# Reshaping a nanobody against a pufferfish pyrin domain

The surface this nanobody covers runs from the target's N-terminal tail along its first helix, across a later helix and onto the C-terminal stretch. It mixes prolines and aliphatic side chains with polar groups, and belongs to a pyrin domain-containing protein from Takifugu rubripes. All structures and binding effects described here come from prediction, not laboratory measurement.

Target sequence: ASPTPPDILLNVLEHLTEDEFDKFKFYLKDPAGMGGFNPINEGQIDKKKRTVIVDLMVKAYKDQGAVEVTQKILEKIPRNDILQNLSAVSSDPEGQFLF

Starting nanobody: QVQLVESGGGLVQPGGSLRLSCAASGFTSGIYVMSWVRQAPGEGFEWVSSIFLGGTTRDGDSAKGRFTTSRDDAKNTLYLQMSNLQPEDTGVYYCATVEFLRGGGLRESWGQGTQVTVSS

Co-folded model of the target and the binder:
């Protein structure tokens, strides 16, 4: 099947080293800097693999929220290079994705 | 917004090969996924393959073993090398992209397509 937003997020997290992924999980549970998103509970995050973290984010924030949270956290690690220069701010909350 | 132009289609005999190109222009920063999608006459769209930024590929059933997808990030150009083409591969081949947007959005863009015809 064509890539979905969760597939894209998993690919993004797979670019992180283990130390960077530990930082990603740290920021995901940190209420400061989540920009209004509720942090995911530490018990759900600790020692979880990248696939589980993607699933948790999508369940908690939906596709668009999970993408936004991921962008915010990549800025803090930092690893902005993974997403490179971003285009315009989205005005369409869901957009269309590949089939 | 990204503009996509496919090229390289044409008429080819069964068993033949073609190389399709898709040139992305305009504002091309943030293109994370580039994909090939095709539409046979009278049919719906079929996903052929995708390539992520960094080079990881994912192939649909029609592409496995016969088609190779690559991208040249310096040129923002997507390629599809097709081999052992058969009449059922006939159709319009589209390039599609997914961009990450500030604020958490994803945006999908499509090219105009290039015709591939496999016929004796």
């Amino acid at each position: 099947a064509s890539p979905t937003p969760p597939d894209i997020l998993l690919n993004v997290l797979e670019h992180l080293t283990e130390d960077e992924f530990d930082k990603f999980k740290f920021y995901l549970k940190d209420p400061a800097g989540m920009g209004g998103f509720n942090p995911i509970n530490e018990g759900q995050i600790d020692k979880k693999k990248r696939t589980v973290i993607v699933d948790l984010m999508v369940k908690a924030y939906k596709d668009q929220g999970a993408v936004e949270v991921t962008q915010k956290i990549l800025e803090k690690i930092p690893r902005n290079d993974i997403l490179q220069n971003l285009s315009a701010v989205s005005s369409d909350p869901e957009g269309q994705f590949l089939f | 917004q990204v503009q996509l132009v496919e090229s390289g289609g044409g008429l080819v005999q069964p068993g033949g090969s073609l190389r399709l190109s898709c040139a992305a222009s305009g504002f091309t920063s943030g293109i994370y996924v580039m994909s090939w999608v095709r539409q046979a006459p009278g049919e719906g769209f079929e996903w052929v393959s995708s390539i992520f930024l960094g080079g990881t590929t994912r192939d649909g059933d029609s592409a496995k073993g016969r088609f190779t997808t690559s991208r040249d990030d310096a040129k923002n150009t997507l390629y599809l090398q097709m081999s052992n083409l058969q009449p059922e591969d006939t159709g319009v081949y589209y390039c599609a992209t997914v961009e990450f947007l500030r604020g958490g959005g994803l945006r999908e863009s499509w090219g105009q397509g290039t015709q591939v015809t496999v016929s004796s």

Residues are numbered sequentially along each chain, without an antibody numbering scheme. Substitutions are always in the binder, whose three variable loops are CDR1, CDR2 and CDR3. Each mutant is built on and compared with the incumbent, the best design so far, which is initially the starting nanobody.

## Mutant 1

With serine 50 to threonine, arginine 102 to phenylalanine and leucine 106 to isoleucine, predicted affinity sinks below the incumbent's. Originally, Ser50 in CDR2 rests on target Pro3, while in CDR3 Arg102 lies against target Leu86 and Val89, and Leu106 against Pro5 and Val67. The mutant has no reliable pose, so no single substitution can be blamed.

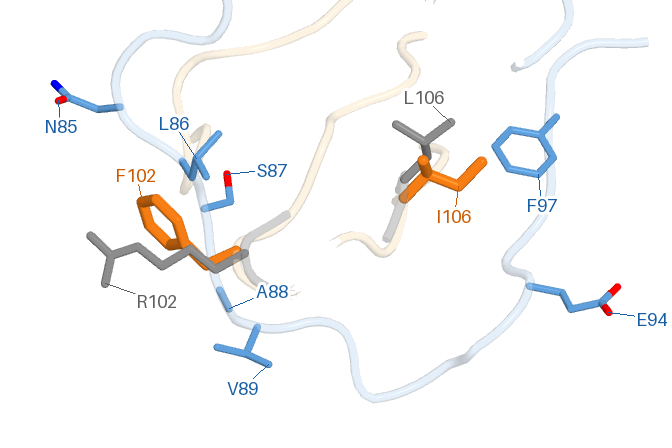
Arginine 102 to phenylalanine and leucine 106 to isoleucine, overlaid on the earlier pose near target Leu86, Val89 and Phe97, with old side chains gray, new ones orange and target residues blue. Each close-up shows one of several predicted models, with close polar atoms joined by dashes; the text counts only contacts that most of the models share.

## Mutant 2

Combining phenylalanine 52 to tryptophan, glycine 55 to asparagine and threonine 57 to isoleucine, all in CDR2, is predicted to engage the target far less strongly. Of the original residues, only Phe52 makes steady contact, with target Pro3, Ile8 and Asn11. That makes it the natural suspect, although the mutant's placement is uncertain.

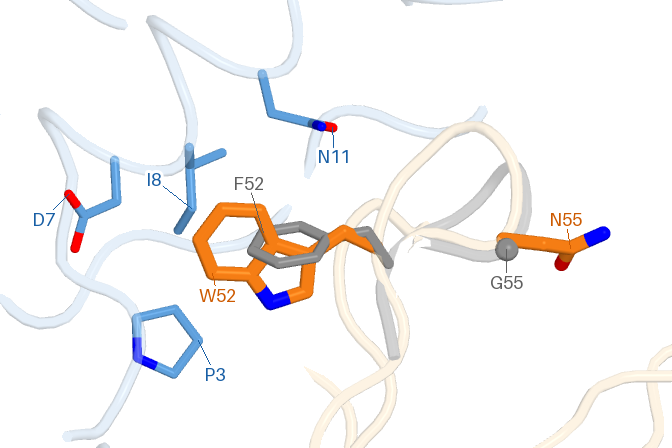
Phenylalanine 52 to tryptophan and glycine 55 to asparagine, with target Pro3, Asp7, Ile8 and Asn11.

## Mutant 3

Phenylalanine 52 to tryptophan alone sends predicted affinity sharply down, enough to account for the previous result. No dependable pose emerges. Tryptophan is also aromatic, but its double ring may not fit the space between target Pro3, Ile8 and Asn11.

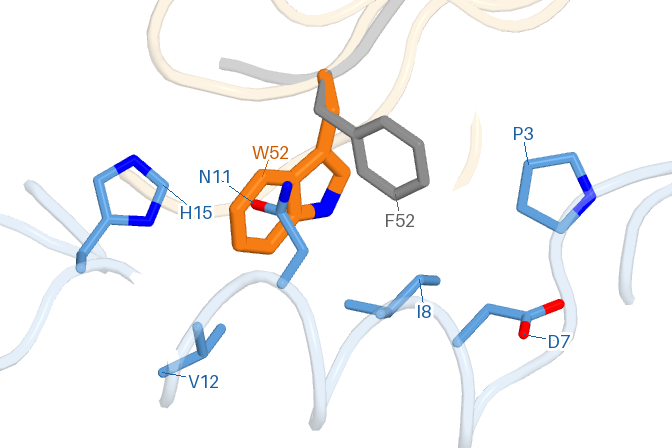
Phenylalanine 52 to tryptophan, overlaid on the earlier pose beside target Pro3, Ile8 and Asn11.

## Mutant 4

Were the binder to take on phenylalanine 52 to tryptophan, leucine 106 to arginine and glutamate 108 to leucine, the expected result would be a large loss of binding. In the incumbent, CDR3's Glu108 lies along target Gln96 to Leu98 and hydrogen-bonds to the Leu98 backbone. The new contacts are unresolved, and the tryptophan's known cost masks whatever its companions do.

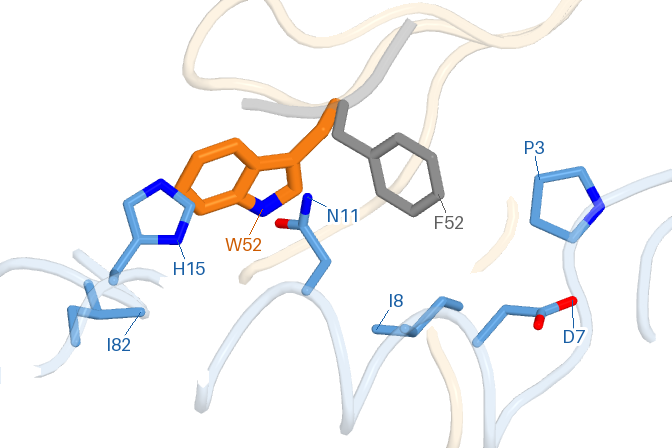
Phenylalanine 52 to tryptophan in this triple mutant, overlaid on the earlier pose near target Pro3, Ile8 and Asn11.

## Mutant 5

For glycine 54 to leucine, leucine 101 to isoleucine and arginine 102 to valine, the predicted outlook is strongly negative. CDR2's Gly54 only grazes target His15, whereas Leu101 contacts target Ser87 and Ser90 and hydrogen-bonds through its backbone to Gln71. Two adjacent beta-branched residues might constrain CDR3, but without a trustworthy pose this is conjecture.

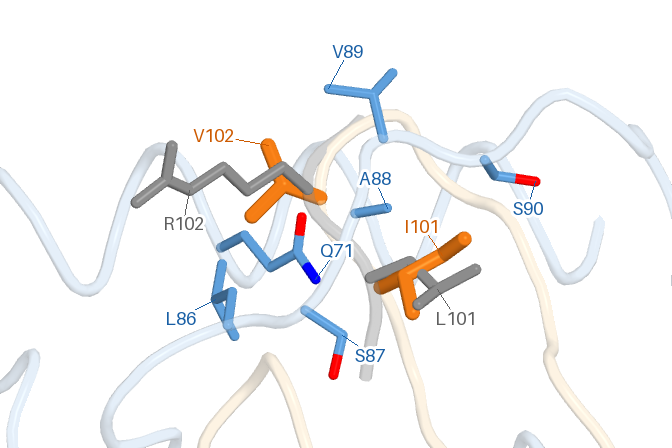
Leucine 101 to isoleucine and arginine 102 to valine, overlaid on the earlier pose near target Gln71, Leu86 and Val89.

## Mutant 6

With glycine 103 to histidine, glycine 105 to leucine and leucine 106 to isoleucine, the modelled hold on the target is far firmer. Both CDR3 glycines merely brushed the target. Now the His103 backbone hydrogen-bonds to target Gln64, Leu105 still only skims Gln64, and Ile106 keeps Pro5 but leaves Val67.

The pose shifts, bringing binder Tyr32, Val98 and Phe100 against target Leu86, Ile8 and Leu9 respectively, while some packing by binder Arg58, Val98 and Arg102 is lost. Replacing glycines may steady the loop, though no substitution earns individual credit. All three carry forward in the new incumbent.

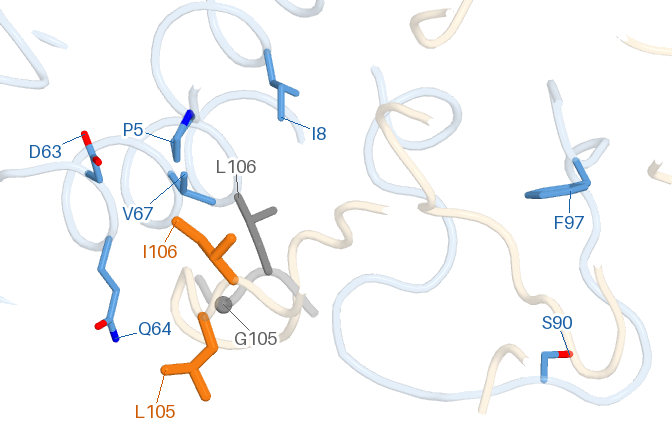
Leucine 106 to isoleucine and glycine 105 to leucine, with target Pro5, Gln64, Val67 and Phe97.

## Mutant 7

Serine 29 to threonine, in CDR1, raises predicted affinity above the incumbent's. Ser29 rested on target Gln84, whereas Thr29 hydrogen-bonds through its backbone to Asn85. As the binder shifts, its Leu53 backbone bonds to target Asn11 and Ile106 reaches target Asp63. The added methyl group probably helps indirectly, by positioning the loop, and the substitution is kept.

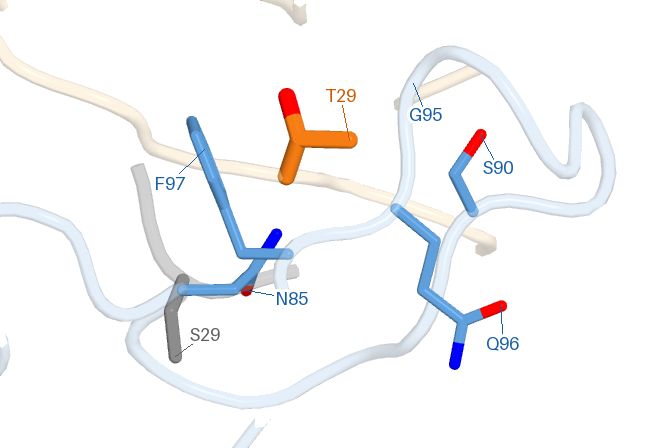
Serine 29 to threonine, with the old binder overlaid on the new pose near target Asn85 and Phe97.

## Mutant 8

The glycine 30 to asparagine mutant is modelled as binding far less strongly. Light CDR1 contact with target Gln84 and Asn85 gives way to equally light contact with Asp81 and Ile82. In the shifted pose, binder His103 gains a hydrogen bond to target Glu68, but binder Leu53 loses its backbone bond to His15, Phe100 leaves Leu9 and Ile106 leaves Asp63. The loop may need glycine's flexibility here.

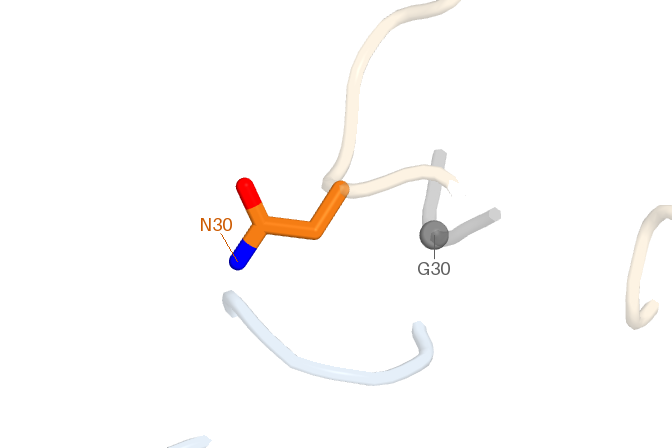
Glycine 30 to asparagine, with the old binder overlaid on the new pose and no target residue close enough to draw.

## Mutant 9

Threonine 28 to valine leaves predicted affinity about level. CDR1's Thr28 only brushes target Asn85 and Val89, and Val28 makes no steady contact after a shift in pose. Trading the hydroxyl for a methyl seems to matter little at this edge, and the incumbent stays.

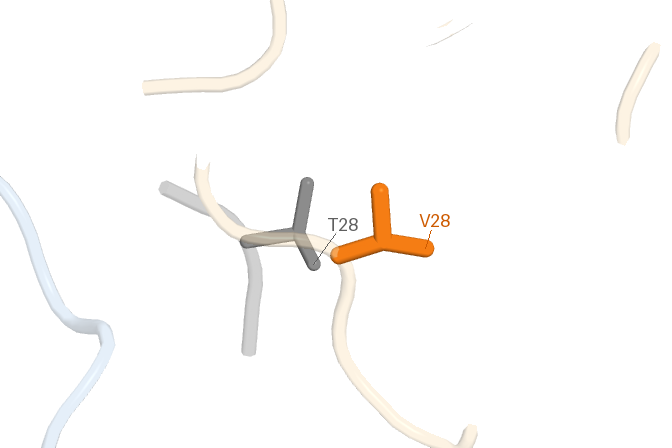
Threonine 28 to valine, with the old binder overlaid on the new pose and no target residue within drawing range.

## Mutant 10

Changing glycine 104 to serine would be expected to cost a great deal of binding. The Gly104 backbone in CDR3 hydrogen-bonds to target Gln71, while the serine mutant cannot be placed with confidence. Even a small side chain may crowd the target helix or disfavor the loop's backbone angles.

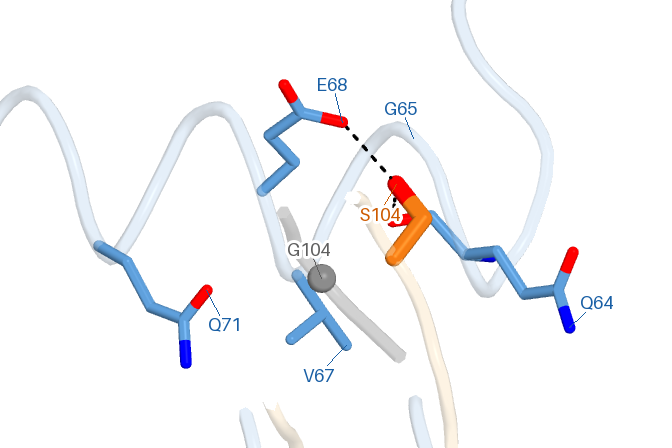
Glycine 104 to serine, with target Gln64, Val67, Glu68 and Gln71.

## Mutant 11

For glycine in place of the CDR2 ring, phenylalanine 52 to glycine, the binding forecast is strongly negative. Phe52 now covers target Pro3, Asp7, Ile8 and Asn11, and no convincing pose survives its removal. Since tryptophan also fares badly, this site appears to need filling with a side chain of about phenylalanine's size.

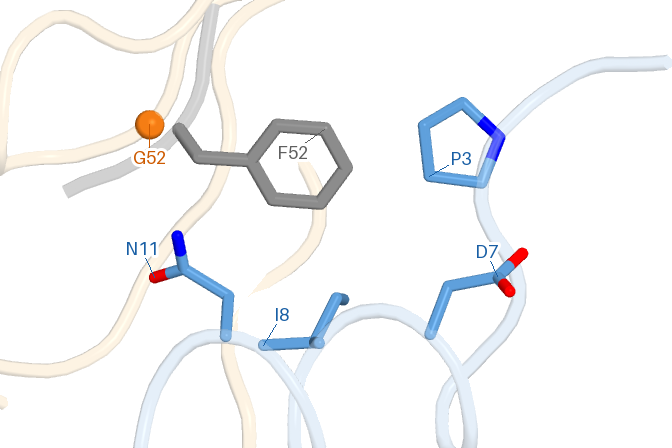
Phenylalanine 52 to glycine, overlaid on the earlier pose beside target Pro3, Asp7, Ile8 and Asn11.

## Mutant 12

Together, leucine 53 to valine, glycine 54 to arginine and leucine 101 to phenylalanine make the predicted hold far looser. In the incumbent, Leu53 lies on target His15 and bonds through its backbone to Asn11 and His15, Gly54 skims His15, and the Leu101 backbone bonds to Gln71. With two loops altered and the pose unresolved, the cause cannot be isolated.

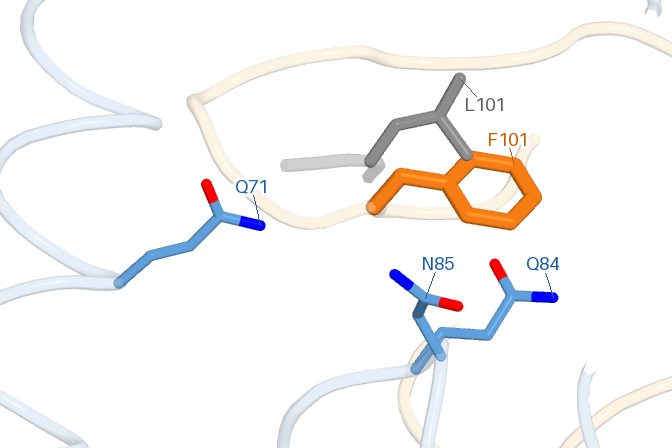
Leucine 101 to phenylalanine, with target Gln71, Gln84 and Asn85.

## Mutant 13

Tyrosine 32 to threonine, in CDR1, lifts predicted affinity above the incumbent's. Tyr32 lay against target Ile8 and Val12 and hydrogen-bonded to the Ile82 backbone, while Thr32 simply nestles against Leu86. The smaller residue may let the binder settle differently: its Leu53 reaches target Asn85 and Phe100 reaches Pro5, although Phe52 leaves Asp7. This mutant becomes the incumbent.

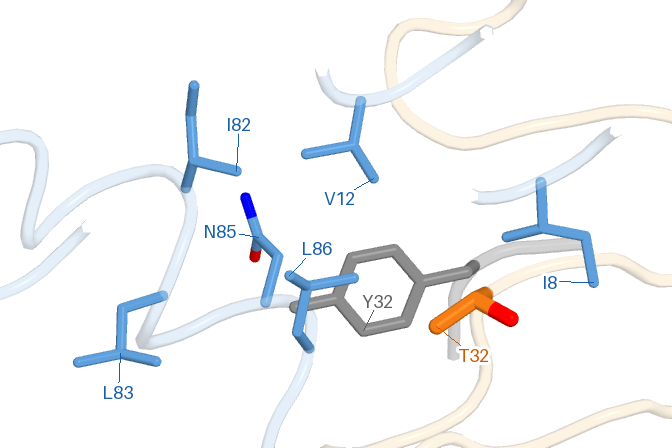
Tyrosine 32 to threonine, with target Ile8, Val12, Ile82 and Leu86.

## Mutant 14

The leucine 101 to arginine mutant is predicted to engage less strongly. Its backbone bond to target Gln71 persists, as it can without involving the side chain. However, the pose moves and binder Leu53 loses target Asn85, so the cost may arise away from the substitution.

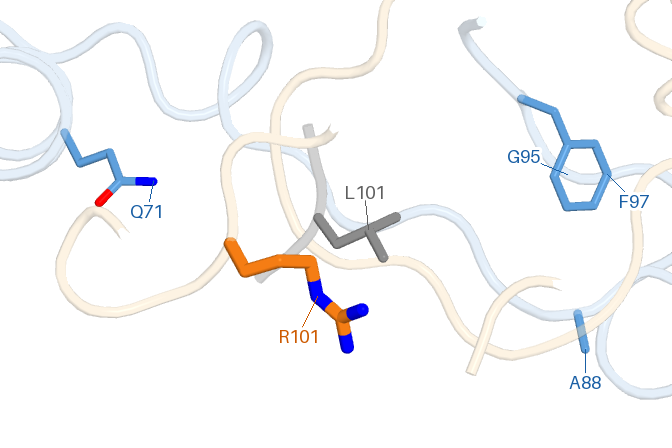
Leucine 101 to arginine, with target Gln71, Ala88 and Phe97.

## Mutant 15

Threonine 29 to serine, leucine 105 to arginine and isoleucine 106 to arginine drive predicted affinity steeply down. Position 29 touches the target only lightly with either residue. Leu105 had packed against target Phe97, and Ile106 against Pro5, Asp63 and Val67, but the arginines only graze Gln64 and Phe97 respectively.

In the shifted pose, binder Val98 and Phe100 lose target Ile8 and Leu9, while His103 gains Glu68 and Phe52 regains Asp7. Charged side chains probably suit this largely nonpolar patch poorly, though the reversal at 29 may contribute.

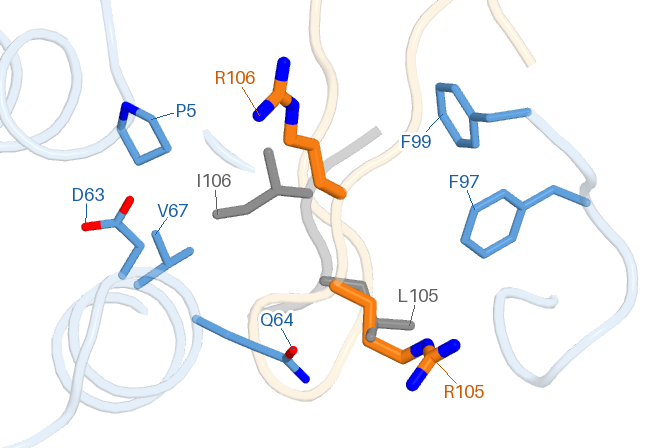
Isoleucine 106 to arginine and leucine 105 to arginine, with target Pro5, Asp63, Val67 and Phe97.

## Mutant 16

Adopting glycine 30 to leucine, valine 33 to isoleucine and phenylalanine 100 to glutamate would bring a large predicted loss, with no reliable pose. In the incumbent, Gly30 skims the target around Asn85, Val33 meets Pro3 and Ile8, and CDR3's Phe100 sits among Pro5, Ile8, Leu9 and Val67. A carboxylate there would likely be costly, but replacing Gly30 is also suspect.

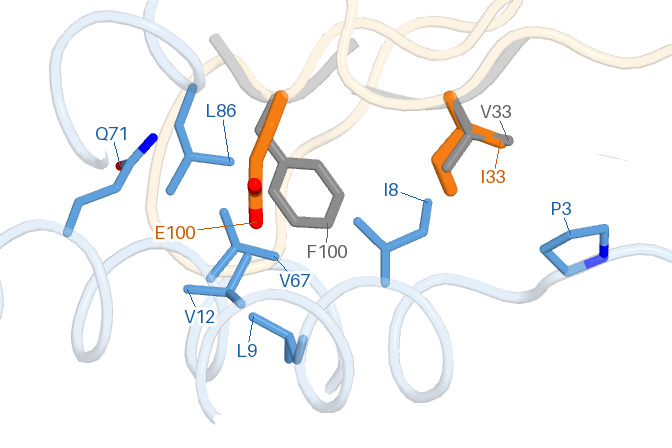
Phenylalanine 100 to glutamate and valine 33 to isoleucine, overlaid on the earlier pose near target Pro3, Ile8, Leu9 and Val67.

## Mutant 17

For threonine 32 to glycine, the computed outlook is negative. Packing against target Leu86 is replaced by a faint touch on Ile8, and binder Leu53 loses target Asn85 as Phe52 regains Asp7. Threonine thus outranks both tyrosine and glycine, suggesting that a compact side chain serves best.

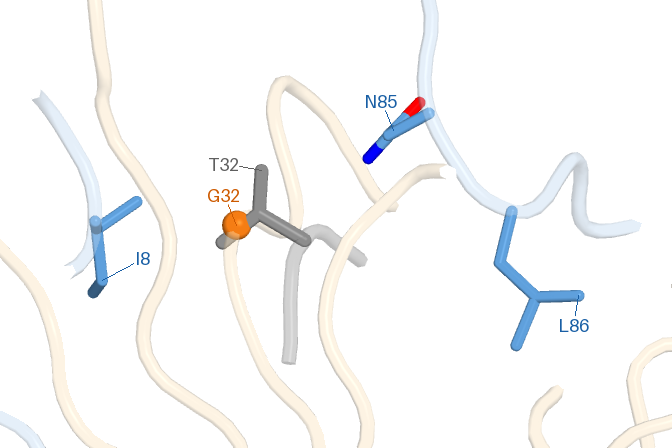
Threonine 32 to glycine, with target Ile8, Asn85 and Leu86.

## Mutant 18

Phenylalanine 100 to arginine leaves the modelled hold far looser, and the binder's placement uncertain. The ring occupied the hydrophobic cluster of target Pro5, Ile8, Leu9 and Val67. Together with the glutamate-containing mutant, this suggests that neither charge suits the site.

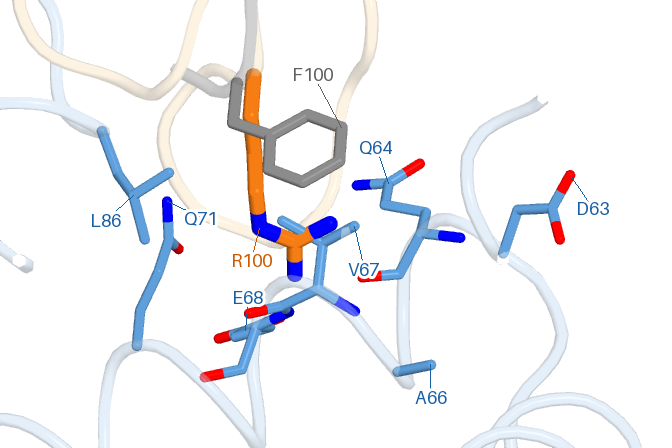
Phenylalanine 100 to arginine, overlaid on the earlier pose near target Asp63, Val67, Gln71 and Leu86.

## What this target wants from a binder

The best design is mutant 13, which has a confidently modelled interface and is predicted to bind far better than the start. It carries serine 29 to threonine, tyrosine 32 to threonine, glycine 103 to histidine, glycine 105 to leucine and leucine 106 to isoleucine.

Final nanobody: QVQLVESGGGLVQPGGSLRLSCAASGFTTGITVMSWVRQAPGEGFEWVSSIFLGGTTRDGDSAKGRFTTSRDDAKNTLYLQMSNLQPEDTGVYYCATVEFLRHGLIRESWGQGTQVTVSS

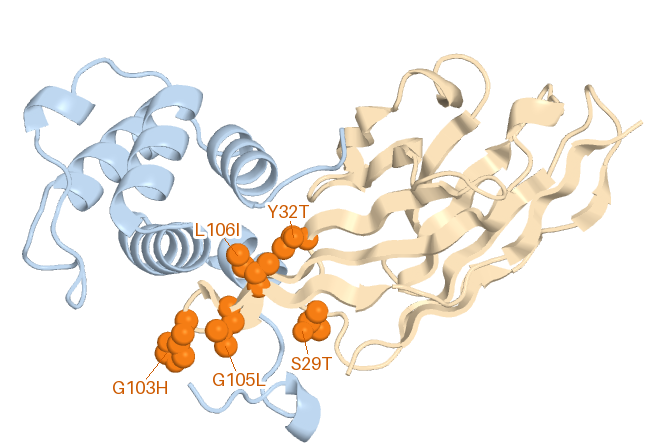
The final complex, with the target pale blue, the binder pale orange and side chains that differ from the start as orange spheres.

The predictions favor a hydrophobic center around target Pro3, Pro5, Ile8, Leu9 and Val67, covered by binder Phe52 and Phe100 with support from Val33, Val98 and Ile106. Around it, binder Trp47 and Ser50 meet the N-terminal tail, Arg58 forms a salt bridge with target Asp7, Leu53 rests on His15 and Asn85, and Leu105 on Phe97. CDR3 backbone bonds run from Leu101 and Gly104 to target Gln71, and from His103 to Gln64. In CDR1, threonine is preferred at both 29 and 32.

The same predictions argue against resizing Phe52, putting charge at 100 or arginine at 101, and replacing Gly30 or Gly104. Arginines at 105 and 106 also look unfavorable, though they appear only in combinations.